# Fitting a helical minibinder to an Actinomycetota monooxygenase

The site on this monooxygenase from Actinomycetota poses a mixed chemical problem. Aromatic and aliphatic side chains lie among polar and charged groups, spread over strands, loops and a short helix. A binder has to cover nonpolar surface while compensating any polar group that it takes away from water.

Target sequence: MTATREVGVDLQESGEDVRRMVTAIEKDNPGMRVTHLPGLIKVNSPGKLVIKRETIEDELGREWETHEFQLSIVSYYGNISDYDDDEIVISWDH

The starting design is a minibinder of 90 residues: MSEIERQVIKAIDYFKKNPKKKPSKKEIEFFSKLIELAKKNKKYPKDVMANLYITLAGVLDLPNIVEEYYEELSNKIIFRLEQILDEIEN

Predicted starting complex, target first:
Amino acid sequence: MTATREVGVDLQESGEDVRRMVTAIEKDNPGMRVTHLPGLIKVNSPGKLVIKRETIEDELGREWETHEFQLSIVSYYGNISDYDDDEIVISWDH
Amino acid sequence: MSEIERQVIKAIDYFKKNPKKKPSKKEIEFFSKLIELAKKNKKYPKDVMANLYITLAGVLDLPNIVEEYYEELSNKIIFRLEQILDEIEN
């Protein structure tokens, strides 16, 4: 494990849209790591993971809502500290 | 003890006793109802309830995940639910 406490999310592999979502998330999260498993995409980021509606909509080429990300989550490691129409943030802050 | 607190305890116990088990249809219905309770709850902070229902929403996808990952996923779910329970109690 890294010296920085990682956060992560495990996403259900359901098709091209989730893979494009992951591509968009990589743009907003330098140092993010992606592991592709059968039926599951594991995403890990040092310290913080930010999921931005705007970046995902750009990547998908369509309107997208943050609750659609929620539908893809199987599990996560960290705390969701911001969850609104514009973004979701996962970190260890309390 | 509130109803949502009681149900979270029940969920934690389920995963501790069944970390490798594929949830049945009845168990999925239980988690679905708890998600709706969390979404409607106005007593506890929105962030706490969001962590609760997002954690539980992930459980609904377990039947689509290969079972060798269940123990790892269950441990993450337990960890989150225990943190949420602690925040509800304090």

Every structure and binding outcome here is a prediction, with no measured affinity behind it. Each round applies its mutations to the current lead, the best binder so far, and is compared with that lead. Mutations are always in the binder and carry forward only when the variant comes out ahead.

## Round 1: K76S

K76S shortens a lysine in binder helix 4 to serine. The starting design has no reliable placement on the target, so the lysine has no assignable partners. The variant comes out behind in the prediction. It cannot be placed reliably either, and contacts offer no explanation.

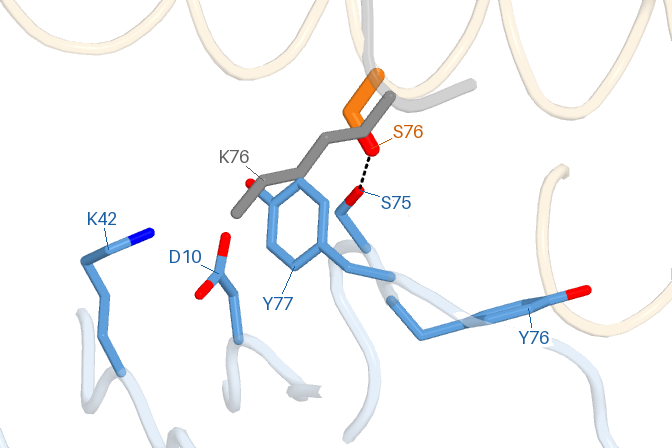
K76S near target D10, K42, S75, Y76 and Y77, with the old side chain gray, the new one orange and target residues blue. Only one of the repeated predictions is pictured each time, with dashes for its possible hydrogen bonds; a bond that most other predictions lack is treated as absent in the text.

## Round 2: R80L+E87Y

Two charged residues of helix 4, both without known partners, become leucine and tyrosine. The prediction puts this pair about level with the start, which remains the current lead. Neither new side chain keeps a consistent hold on the target, which may be why the added hydrophobic surface brings nothing.

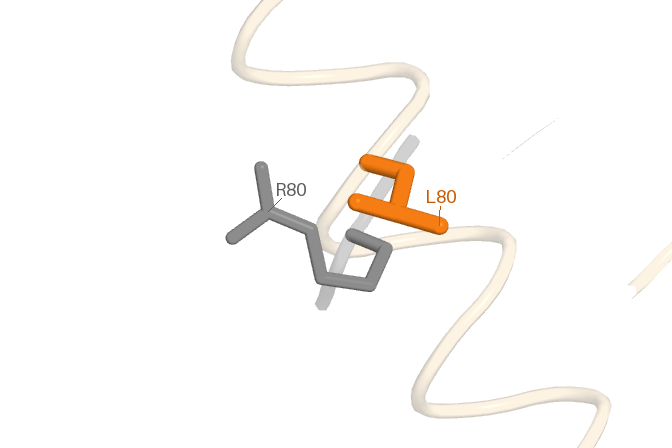
R80L, with the old binder laid onto the new pose and no target residue near enough to draw.

## Round 3: N51V

In helix 3, N51V trades an amide for a branched hydrocarbon, again with no dependable picture of what the old residue touches. This variant falls behind in the prediction. Its position on the target stays uncertain, so the loss cannot be traced to an interaction.

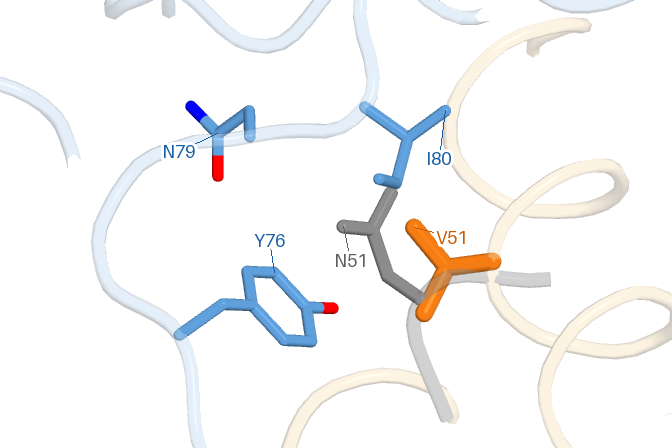
N51V beside target Y76, N79 and I80.

## Round 4: R80Q

R80Q replaces the helix 4 arginine, whose contacts are undefined, with a shorter, neutral amide. It comes out far ahead in the prediction and becomes the current lead.

The binder now has a defined placement, with Q80 resting against target Y76 and hydrogen bonding to the backbone of target G78. Leucine, tried alongside E87Y, also removes the charge but brings no gain. The likely advantage is therefore an amide of the right reach to pair with the target's main chain.

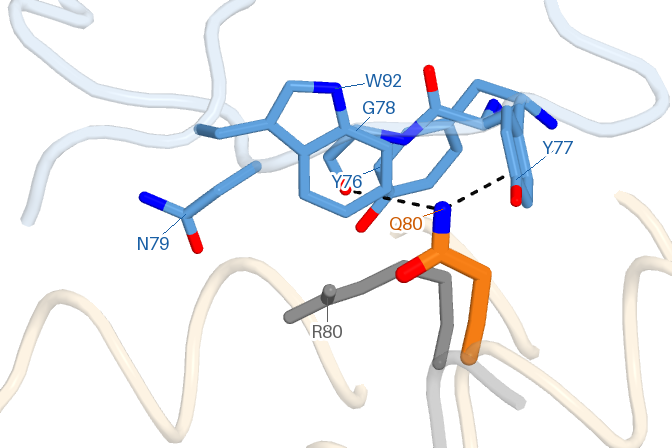
R80Q among target Y76, Y77, G78, N79 and W92.

## Round 5: D61K+V66P

D61K reverses a charge in helix 3, where the aspartate only grazes target Q12, L71, I73 and V74. V66P changes a loop valine that brushes target P38. Together they come out ahead in the prediction, and both carry forward.

Binder K61 lies along target L71, S72, I73 and V74 and hydrogen bonds to the backbone at L71 and I73. Binder P66 lightly meets target P38 and G39, while binder Y69 exchanges packing against target P38 for a bond to its backbone. Lysine plausibly suits the carbonyls exposed at the end of the target helix, and proline may stiffen the binder loop, but the two contributions cannot be separated.

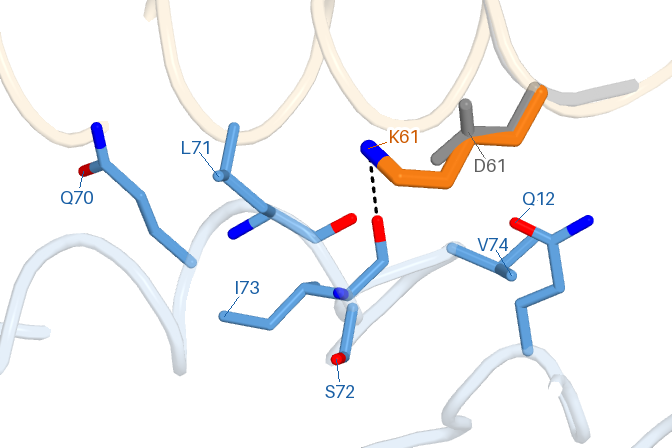
D61K with target Q12 and the stretch from Q70 to V74.

## Round 6: G58F

G58F adds a phenyl ring in helix 3, where glycine makes faint contact with target I73 and V74. The variant lands far behind the current lead in the prediction. The model no longer settles on a binding arrangement, suggesting that the helix passes too close to the target here to admit a ring.

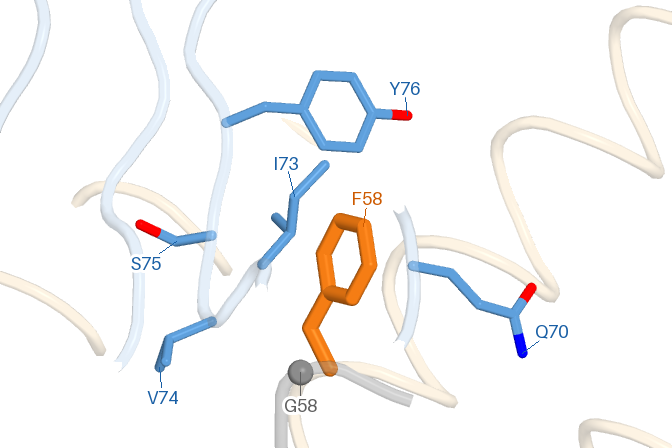
G58F with target Q70, I73, V74, S75 and Y76.

## Round 7: G58Y

Tyrosine replaces the same glycine, next to target I73 and V74. In the prediction, it too trails by a wide margin. Reliable docking is again lost, and a hydroxyl presumably does nothing to relieve the crowding.

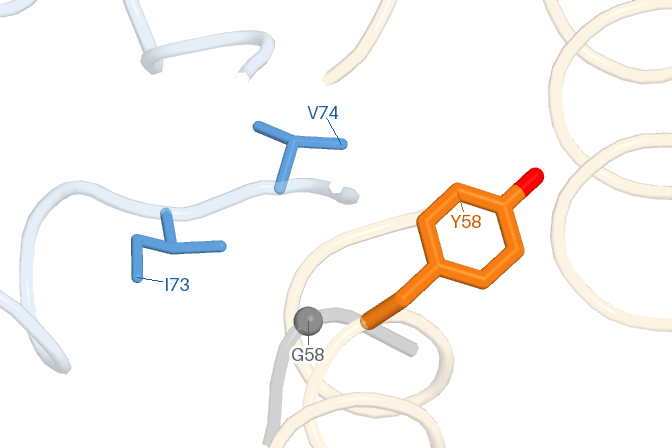
G58Y beside target I73 and V74.

## Round 8: E87Q

E87Q neutralizes a helix 4 glutamate that skims target H94. The predicted standing is essentially unchanged. The glutamine makes only glancing contact with target N79, as expected of a position at the rim of the interface.

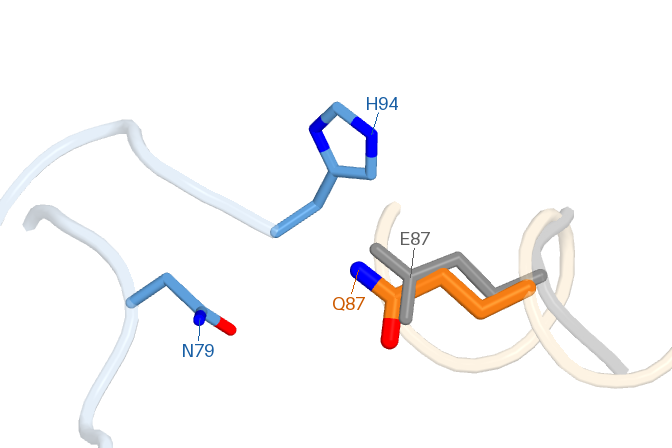
E87Q with target N79 and H94.

## Round 9: N51Y+Q80M

These mutations replace two amides with tyrosine and methionine. In the current lead, binder N51 hydrogen bonds to target Y76, N79 and the backbone of I80, and also packs against that isoleucine. Binder Q80 leans on target Y76 and bonds to the backbone of Y76 and G78. The pair comes out far behind in the prediction.

Binder Y51 retains only the interactions with target I80, and M80 keeps the packing without the hydrogen bonds. Binder I54 and K61 also lose their packing against target Y83 and L71, respectively. A dismantled polar network is the probable cause, though neither mutation can be blamed alone.

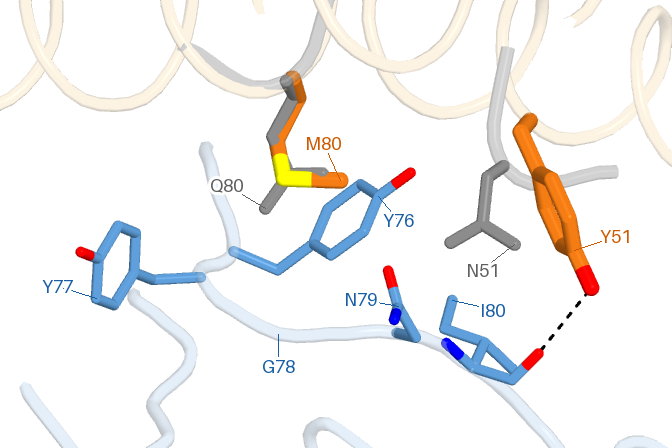
N51Y+Q80M with target Y76, Y77, G78, N79 and I80.

## Round 10: E87D

E87D keeps the charge but shortens the side chain that just reaches target H94. Variant and current lead run about even in the prediction. Aspartate makes the same marginal contact, so length seems to matter as little as charge here.

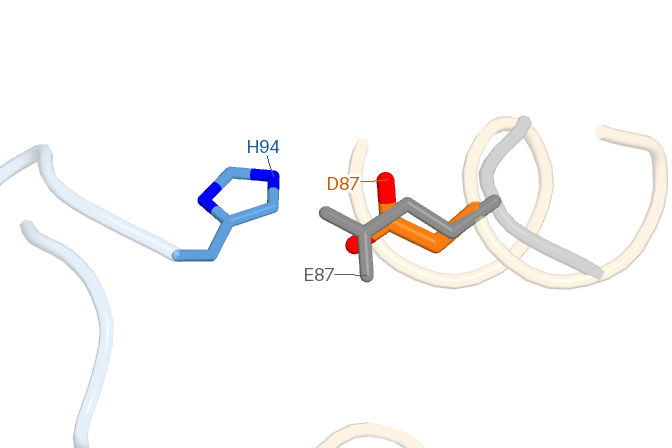
E87D beside target H94.

## Round 11: K76I

Isoleucine replaces a helix 4 lysine that forms a salt bridge with target D10, touches target S75 and sits near the like charge of target K42. The result is a near tie in the prediction, and the lysine stays.

Binder I76 gives up the salt bridge but covers target S75, Y76 and Y77, and binder Q80 gains packing against target Y77. Binder E72 is no longer close to the like charge of target D10. However, binder I54 loses its packing against target I73, and binder T55 its bond to target Y76. Gains and losses appear to cancel.

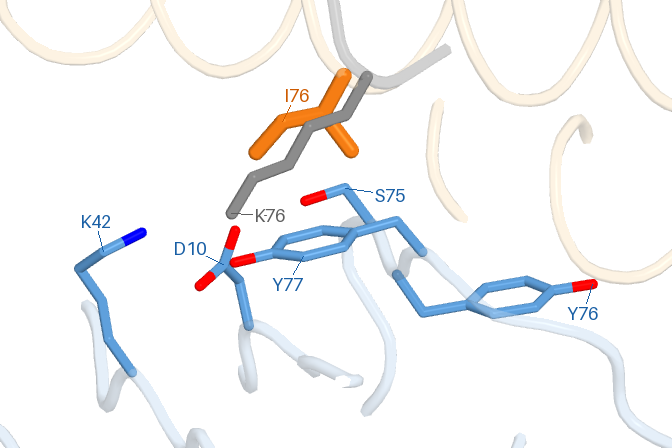
K76I among target D10, K42, S75, Y76 and Y77.

## Round 12: N64F

N64F puts an aromatic ring on a binder loop, where asparagine hardly reaches target Q12. It comes out neither ahead nor behind in the prediction. The ring likewise only brushes that glutamine and apparently finds nowhere to bury itself.

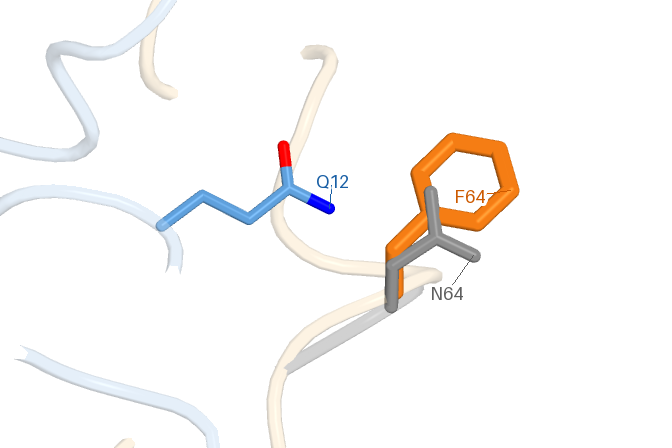
N64F near target Q12.

## Round 13: Q80I

Q80I substitutes a branched hydrocarbon for the glutamine that rests on target Y76 and bonds to the backbone of Y76 and G78. The prediction places it far behind.

The isoleucine has no lasting target contact. Binder L73 loses its packing against target D10, as does binder F79 against target Y77, although binder N51 gains some against target Y76. This single mutation supports the inference that the glutamine's hydrogen bonds help hold helix 4 in place.

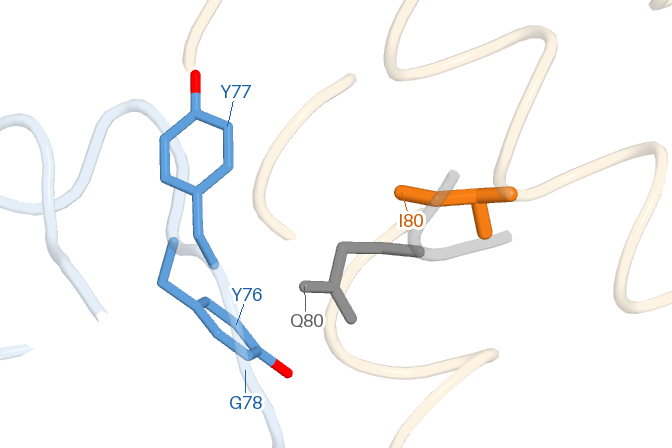
Q80I with target Y76, Y77 and G78.

## Round 14: I77Y

I77Y places a longer, aromatic side chain on helix 4, where isoleucine has no consistent target partner. The variant moves ahead in the prediction and is the new current lead.

Binder Y77 lies against target S75 and hydrogen bonds to the backbone of target V74. Nearby, binder Q80 shifts its bond from the backbone of target Y76 to the side chain. Binder K61 loses its bond to target L71, and binder L73 its packing against target D10. Tyrosine's reach to the target strand probably outweighs these losses.

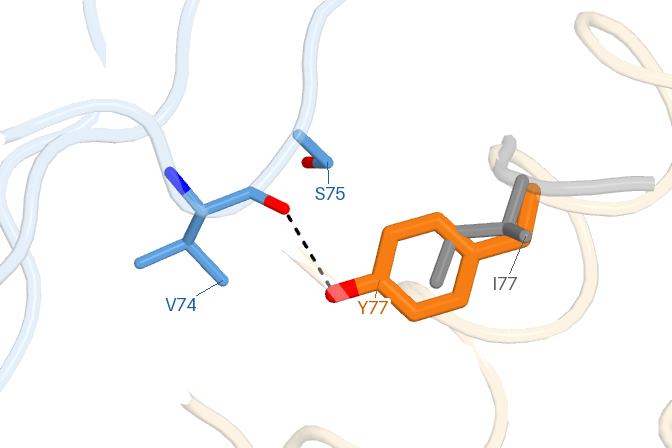
I77Y beside target V74 and S75.

## Round 15: I54F

I54F enlarges a hydrophobic residue of helix 3 that already sits against target Q70, I73, Y76 and I80. It comes out ahead in the prediction and joins the current lead.

The ring leaves target Y76 but adds F69 and Y83 to its other partners. Binder Y53 and A57 now pack against target Q70, and binder K61 bonds to that residue's backbone while giving up packing against target V74. Phenylalanine seems to fill this largely nonpolar patch more completely and to seat helix 3 against the target helix.

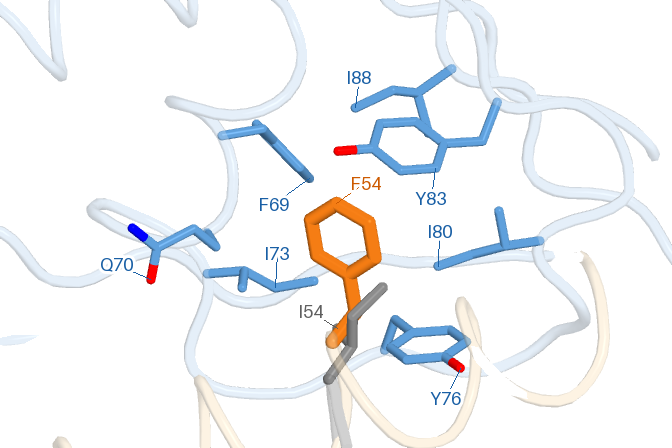
I54F among target F69, Q70, I73, Y76, I80, Y83 and I88.

## Round 16: Y77H

Histidine replaces the binder tyrosine that contacts target S75 and bonds to the backbone of target V74. The two are about level in the prediction, so tyrosine is retained. Histidine keeps the hydrogen bond without the packing, which suggests that the bond is the more useful part.

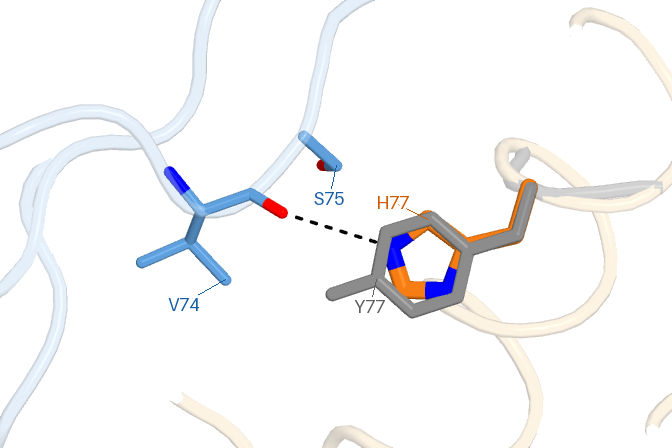
Y77H with target V74 and S75.

## Round 17: G58D+Y69I

G58D puts a carboxylate at the glycine bordering target I73 and V74. Y69I removes a helix 4 ring that covers target L37, P38 and L40 and bonds to the backbone of P38. The combination drops far behind in the prediction.

No trustworthy docking remains. Crowding at binder position 58 would fit the aromatic substitutions there, but a buried charge or the missing tyrosine could also be responsible.

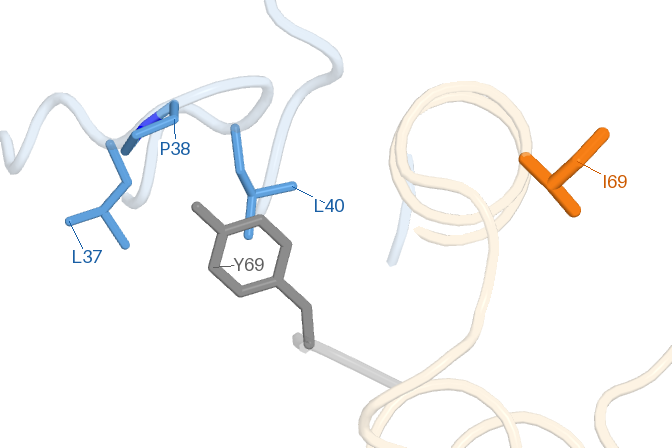
Y69I near target L37, P38 and L40, with the variant laid onto the earlier design's pose.

## Round 18: Y53F

Y53F removes the hydroxyl from a helix 3 tyrosine resting on target Q70. The prediction shows no clear change. Phenylalanine preserves the contact, so the ring appears sufficient.

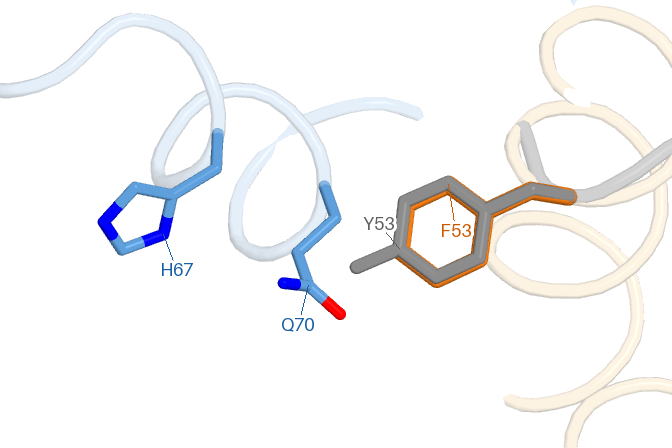
Y53F with target H67 and Q70.

## The best design: I54F+D61K+V66P+I77Y+R80Q

The lead from round 15 is the best overall, far ahead of the start in the prediction and with a confidently modelled interface.

Its sequence: MSEIERQVIKAIDYFKKNPKKKPSKKEIEFFSKLIELAKKNKKYPKDVMANLYFTLAGVLKLPNIPEEYYEELSNKYIFQLEQILDEIEN

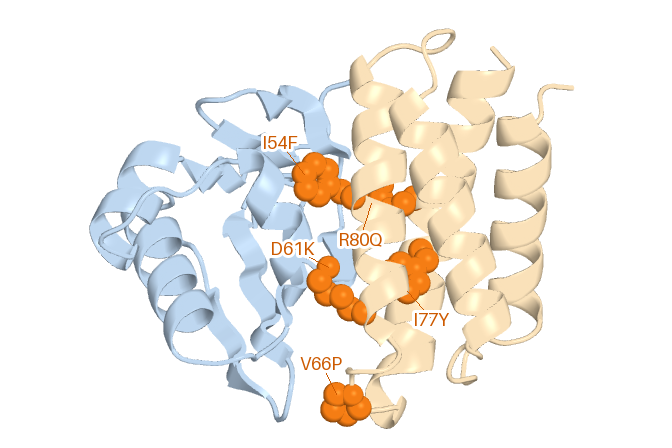
The whole final complex, with the target pale blue, the binder pale orange and side chains that differ from the start as orange spheres.

## What this target wants from a binder

The predictions favor two helices that combine hydrogen bonds to the target backbone with well-placed aromatic packing. On binder helix 4, the clearest preference is glutamine at 80, facing target Y76 and G78. Binder position 77 suits a hydrogen-bonding ring, either tyrosine or histidine. Binder Y69 covers the target's L37, P38 and L40, and binder F79 meets target Y77 and W92, though neither is tested alone.

On binder helix 3, the predictions favor asparagine at 51 for its polar network, phenylalanine at 54 for the hydrophobic patch, and glycine at 58, apparently for clearance. Lysine at 61 reaches the target backbone and is favored together with proline at 66 in the following loop.

Binder positions 53, 64 and 87 tolerate the substitutions tried, and 76 accepts isoleucine, although serine there sets the starting design back. The changes to avoid, according to the predictions, are bulk at 58 and hydrophobic replacements for the amides at 51 and 80.